Designing a minibinder for ribosome maturation factor RimM

The target is ribosome maturation factor RimM from a Tissierellia bacterium: MIAIGKLVKAVGLKGEIKLYPYSPEPSCYEGCQVFIDGAGYTLDQFRQHKGMGFMKLAGYETIEDIEHLIDQEVFMQRDDITLEEDEYLITELIGTSVVTEDGEKLGLIQDVLSHGGNDILVVQGQEEILIPMVAEFVTDIDLTTGIIVVRLIEGLR

We start from this minibinder: GESIREILRELIRERIKELNRLMPEFRETKKKLAESDDDEEIYKKYKKIEKEIRKVQPELIALYKALLNQ

The two are predicted to dock like this:
Amino acid sequence: MIAIGKLVKAVGLKGEIKLYPYSPEPSCYEGCQVFIDGAGYTLDQFRQHKGMGFMKLAGYETIEDIEHLIDQEVFMQRDDITLEEDEYLITELIGTSVVTEDGEKLGLIQDVLSHGGNDILVVQGQEEILIPMVAEFVTDIDLTTGIIVVRLIEGLR
Amino acid sequence: GESIREILRELIRERIKELNRLMPEFRETKKKLAESDDDEEIYKKYKKIEKEIRKVQPELIALYKALLNQ
């Protein structure tokens, strides 16, 4: 299950729900299954506006129908998300452990900056370290073990 | 040589400092945008900060790559 965002408020009177997306490009699409608090829903409509998502769930047409969903995270099955061989979901990187090639633990990924060019890993340990997500710096990504291996640049910790 | 590497490190530190200034403001503005009802003024601030980050992030990446080639 992959978290795609959090439902933050009702919009209008007809059951539309505002989504705070965890990625600039949410993986959801019309007709897909989403899961909220362990229950499955069919996504009837999805639109983006001013950096936020807006969802309509099939069969949920009033504020009363959806008010219990506010503040809940929205999930998709990973199999419903198509990734290329060398692609990753940002939400799968959050909380992974970052170590150097020599085995030094640098910390956990707290955030990923996705605002142009390669992504940047924000790693929080004793101090915060920004690591570009390029092959020269990120030498291995193992999401099964939750470990990312990096090359550390002297003088920039 | 070594002085070129130190110049690149200083330029990198400047971009890191700028991103560290921008990221909390960006997160706060995005949170306000989520809480608002289609607020154009908050959205303009959100986009302004995003534009600054979109300028700095590729520069930082380019500087890291330049340092690797030294």

Every structure and outcome here is a computed prediction, and none has been measured.

Is S36I with R54E an upgrade on the starting design? No, it is a predicted downgrade. In the loop between the binder's two helices, S36 makes a backbone hydrogen bond to the target's K18, which isoleucine only grazes. The binder's D37 gains a salt bridge to K18, but its L33 leaves the target's M52. In the second helix, position 54 rests against the target's H115 with either charge. The disturbed loop may be the cost, and we keep the starting design.

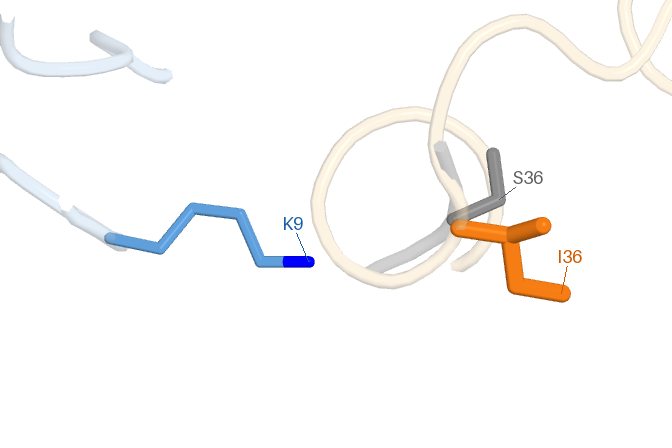
S36I beside the target's K9, with the old side chain gray, the new one orange and target residues blue. Dashes in these pictures mark polar contacts in a single prediction; only those that persist from model to model count as bonds in the text.

Do I16S, Q57M and I61V together tend to improve or spoil binding? They are predicted to spoil it. In the first helix, serine still touches the target's L130, though with less nonpolar surface to offer. In the second, methionine gives up Q57's hydrogen bonds to the target backbone at L113, H115, G116 and N118. Valine at 61 keeps the target's P132 but no longer reaches N118 or I120. Thinner packing or the lost bonds could be responsible, and we discard all three.

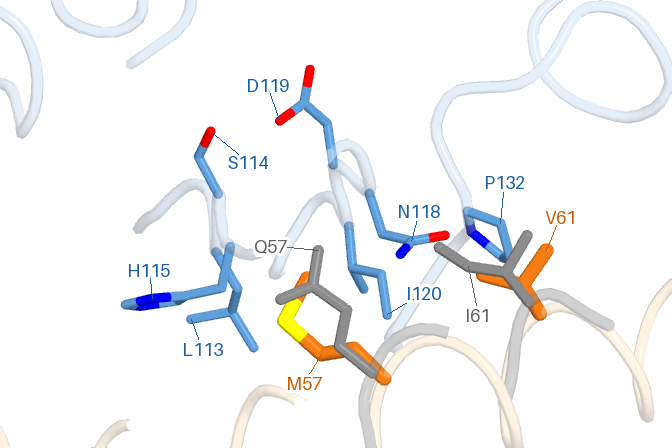
Q57M and I61V near the target's L113, H115, N118, I120 and P132.

What's the likely effect of R5K with K30F? Likely a loss in binding. Neither residue at position 5 has a lasting contact with the target. Further along the first helix, K30 lies against the target's Y20 and M52 and hydrogen bonds to the backbone of P21. Phenylalanine trades that bond for broader packing that includes P21 and G51. The contacts do not settle which mutation hurts, and the starting design stays.

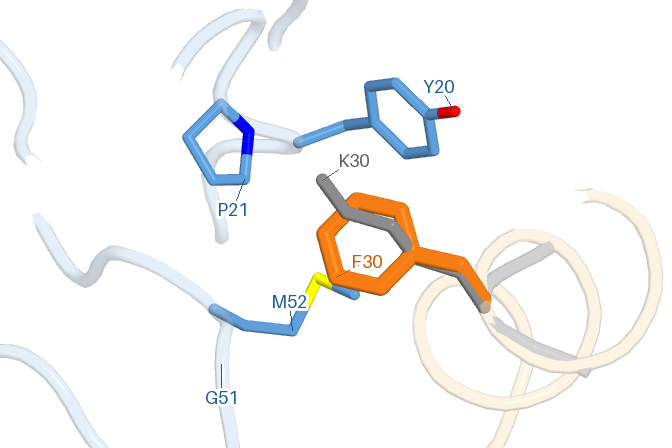
K30F among the target's Y20, P21, G51 and M52.

What do F26E, R27I, Q57M and L68D do to binding? They are predicted to enhance it. In the first helix, position 26 loosens its contact with the target's H115, and position 27 loses its salt bridge to D111. M57 again gives up glutamine's hydrogen bonds, lying along the target's L113, H115, N118, D119 and I120. Near the binder's C-terminus, D68 stays against the target's F137 and adds a salt bridge to R151.

That charge pair may help, though no mutation is isolated. Notice that Q57M has now appeared in both a loss and a gain, so those hydrogen bonds seem dispensable. We carry all four forward as the best design so far.

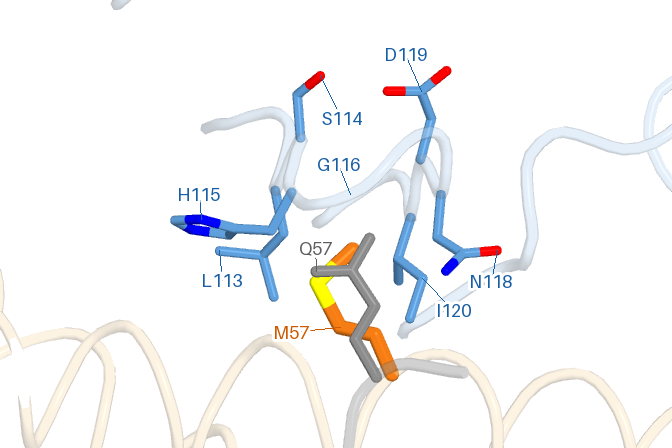
Q57M beside the target's L113 to G116 and N118 to I120.

Does the variant with N20Y, M23L, L33I and P58L enhance binding? No, it reduces predicted binding. Locally, little is lost: the binder's positions 20, 23 and 33 keep their respective target partners E128, L113, and K18 with M52, while L58 settles against N118. Elsewhere, however, the binder's R9 and R13 lose their hydrogen bonds to the target backbone at E154 and G155. A weaker hold on the target's tail may outweigh the added packing, and we keep none of these mutations.

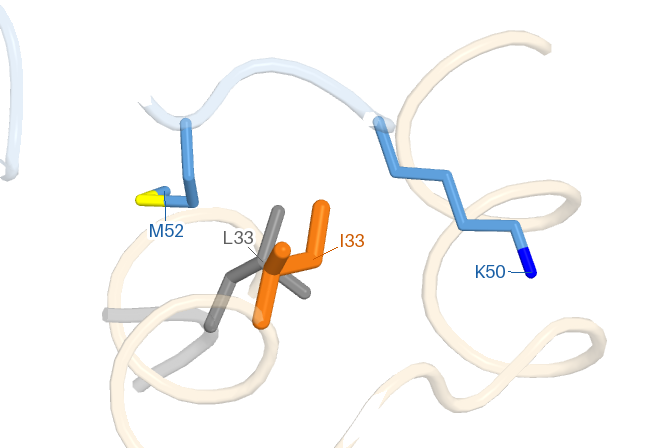
L33I near the target's K50 and M52.

Is the combination of N20Q, L60F and K65F an upgrade? Yes, a predicted upgrade. Q20 preserves the hydrogen bond to the target's E128. In the second helix, L60 only brushes the target's I120, whereas phenylalanine reaches I120, L130 and P132. F65 exchanges lysine's salt bridge with the target's E136 for packing against V134, E136 and F137. The binder's Y64 loses its bond to the L130 backbone but gains contact with I153. Covering more of this largely nonpolar surface plausibly helps, and this becomes the best design so far.

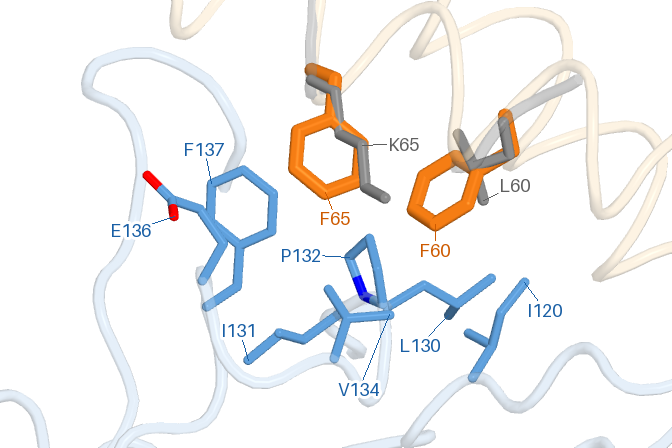
K65F and L60F with the target's I120, L130, P132, V134, E136 and F137.

Would M23I with A34F tend to improve or spoil binding? It tends to spoil it, by prediction. Isoleucine at 23 keeps the target's L113 but loses V122. Near the end of the first helix, F34 adds contact with the target's V8, yet positions 33 and 34 both lose their backbone hydrogen bonds to K18, and the binder's K30 loses its bond to P21. The ring may be too bulky to let the backbones meet. We drop both mutations.

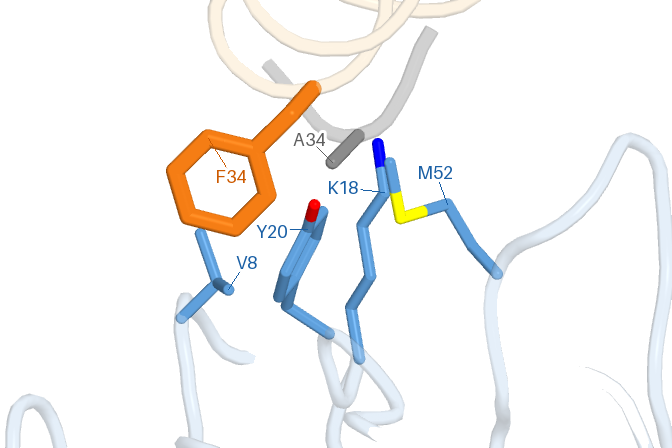
A34F with the target's V8, K18, Y20 and M52.

What should we expect from Y43L, M57D, F60M and L67F? Likely a large loss in binding. The variant has no reliable pose, so we can reason only from the old contacts of these second-helix residues. Y43 lies against the target's K50, M57 around L113 and I120, F60 on I120, L130 and P132, and L67 on I153 and L156. Aspartate among nonpolar side chains, near the target's acidic D119, is one suspect. The best design so far stands.

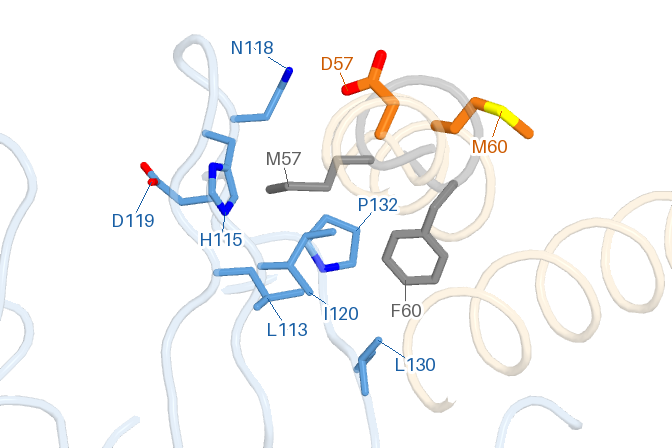
M57D and F60M laid onto the earlier design's pose, near the target's L113, D119, I120, L130 and P132.

How do R9Y, L19Y, E26K and K30R, all in the first helix, affect binding? They are predicted to impair it severely. Y9 keeps arginine's contacts with the target's tail, but the binder's R13 loses its bond to G155. Y19 shifts from the target's L130 to L113, and K26 loses glutamate's hydrogen bond to H115. R30 gains a bond to the target's Y20 while leaving M52. These scattered changes do not fully explain so large a drop. None is kept.

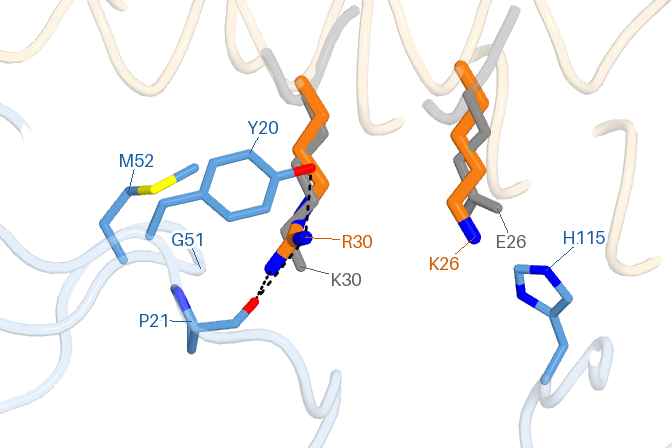
K30R and E26K with the target's Y20, P21, M52 and H115.

Does the S36A and F60L variant enhance binding? No, predicted binding is essentially unaltered. Alanine preserves the loop's backbone bond to the target's K18, which the bulkier isoleucine did not. Leucine at 60 makes only glancing contact with the target's I120 and L130, while the binder's Y64 regains its bond to the L130 backbone and leaves I153. These shifts may offset one another, so we should be wary of crediting F60 for the earlier gain. We stay with S36 and F60.

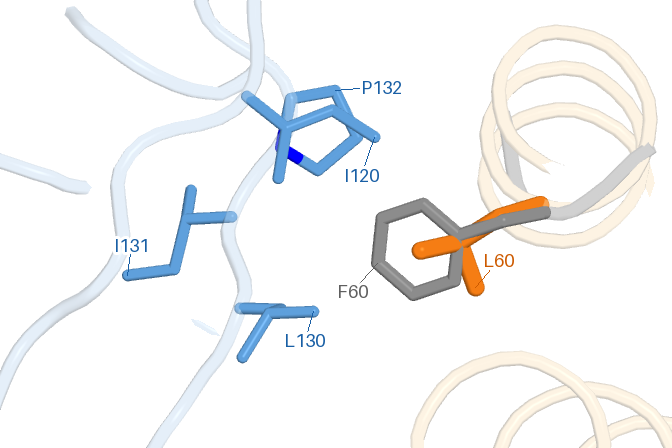
F60L beside the target's I120, L130, I131 and P132.

Is the set Y43W, R54E, F65E and D68E an upgrade? No, a predicted downgrade. W43 and E54 keep their target partners, K50 and H115, although the binder's L33 leaves M52, as in the other trial with R54E. E65 loses contact with the target's V134, and E68 loses the salt bridge to R151. Both of these glutamates sit close to the target's E136, so repulsion is a reasonable inference. We set the variant aside.

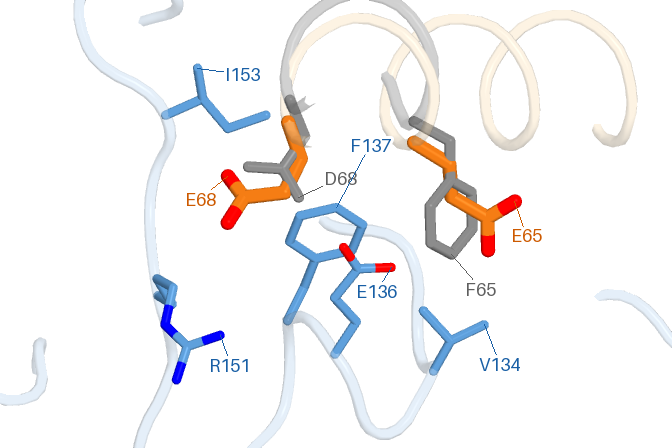
D68E and F65E with the target's V134, E136, F137, R151 and I153.

Do A34K, L67R and D68I tend to improve or spoil binding? They are predicted to spoil it badly, and no dependable pose emerges. Lysine replaces a small residue tucked against the target's Y20 and M52, next to the positive K18. Arginine puts a charge where leucine meets the target's I153 and L156, and isoleucine cannot form a salt bridge with R151. Any of these could contribute, and none goes forward.

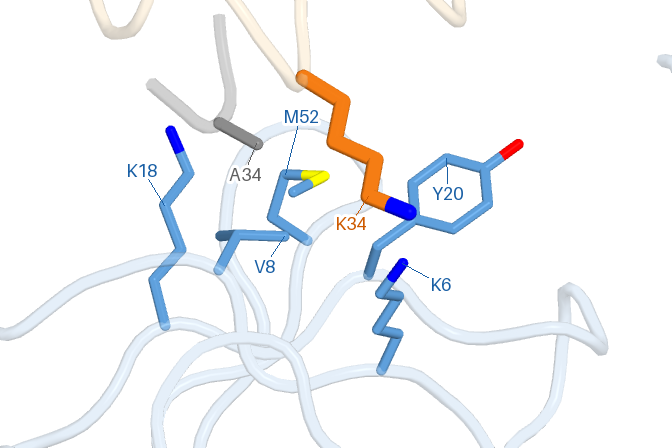
A34K near the target's K6, V8, K18, Y20 and M52.

What's the likely effect of M23R with K30F? Likely a gain in binding. R23 leaves the target's V122 but stays against L113 and forms a salt bridge with D111, the partner that R27 once held. F30 again trades a hydrogen bond for packing across the target's Y20, P21, G51 and M52. Since K30F made the same contacts in a losing trial, the new salt bridge is an attractive explanation, though the rest of the binder has changed too. Both mutations join the best design so far.

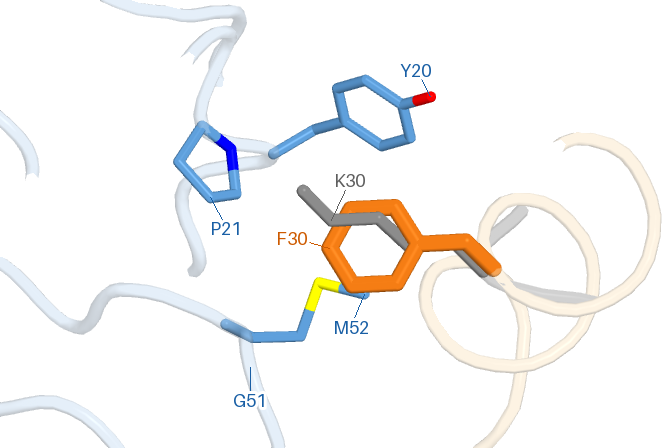
K30F against the target's Y20, P21, G51 and M52.

What do E50N and R54H, in the second helix, do to binding? They leave predicted binding about unchanged. E50 only skims the target's H115, and asparagine has no stable contact. H54 adds a hydrogen bond to H115, but the binder's E26 loses its own bond to that residue and I53 loses contact with it. This looks like an even exchange, and we adopt neither mutation.

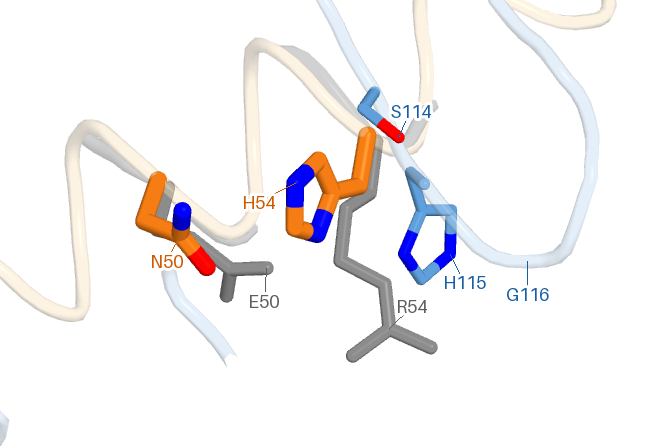
R54H and E50N near the target's S114, H115 and G116.

Does the variant with L33F, D38L and F60W enhance binding? No, it sharply reduces predicted binding, leaving no trustworthy pose. The loop residue D38 hydrogen bonds to the target's H49 and forms a salt bridge with K50, and leucine's side chain can do neither. Larger rings might also crowd the target's M52 from position 33, or I120, L130 and P132 from position 60. We cannot separate these possibilities, and the variant is dropped.

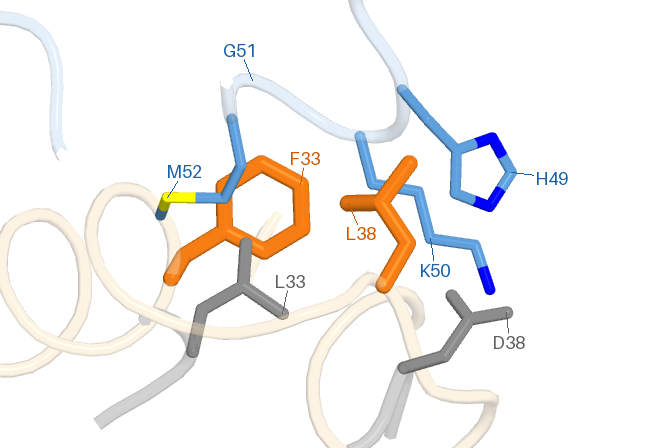
D38L and L33F laid onto the earlier design's pose, beside the target's H49, K50, G51 and M52.

Is the combination of R9A, E40M, Y43F and F60R an upgrade? No, it is a large predicted downgrade, with no convincing placement on the target. Alanine removes the long side chain lying along the target's E154 to L156. Methionine cannot keep E40's salt bridge to the target's K50, and F43 removes a hydroxyl from a ring resting on that lysine. Arginine at 60 would bring charge to the nonpolar I120, L130 and P132. Several of these may matter, and none is retained.

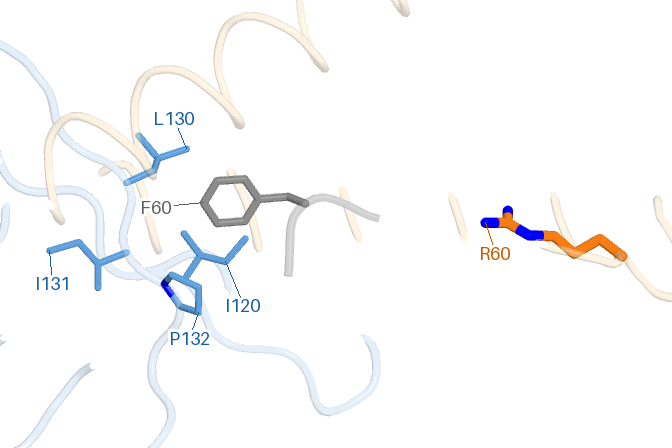
F60R laid onto the earlier design's pose, near the target's I120, L130, I131 and P132.

The best design overall is the one completed by M23R and K30F, with a confidently modelled interface and far better predicted binding than the start: GESIREILRELIRERIKELQRLRPEEIETFKKLAESDDDEEIYKKYKKIEKEIRKVMPEFIALYFALDNQ

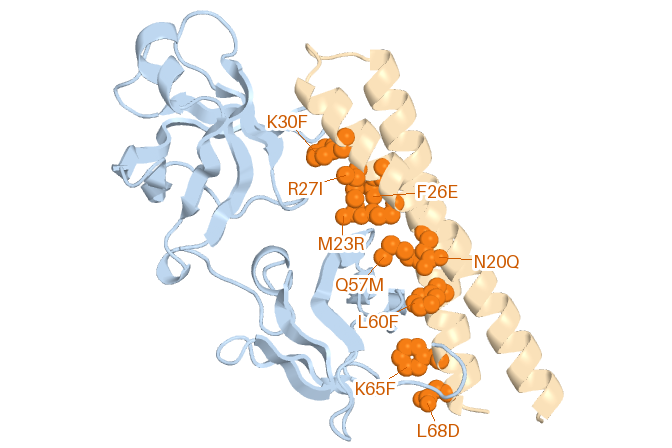
The final complex, with the target pale blue, the binder pale orange and side chains that differ from the start as orange spheres.

So what does this target want? Mutations came in groups, so the lessons for single positions are inferences. The predictions favor nonpolar cover from the binder's M57, F60, I61, Y64, F65 and L67 over the target's L113, I120, L130, P132, V134, F137, I153 and L156, with leucine apparently adequate at 60. Around this they favor matched charges: the binder's R23 with the target's D111, D68 with R151, D37 with K9, and D38 and E40 with K50.

They also favor keeping the binder's R9 and R13 bonded to the target's tail, and small residues at 34 and 36, where the binder's backbone meets the target's K18. F30 is accommodated beside the target's Y20 and M52. The predictions argue against bulk at 34 and 36, charge at 57, 60 or 67, glutamates at 65 and 68 beside the target's E136, and removing the acids that face its K50.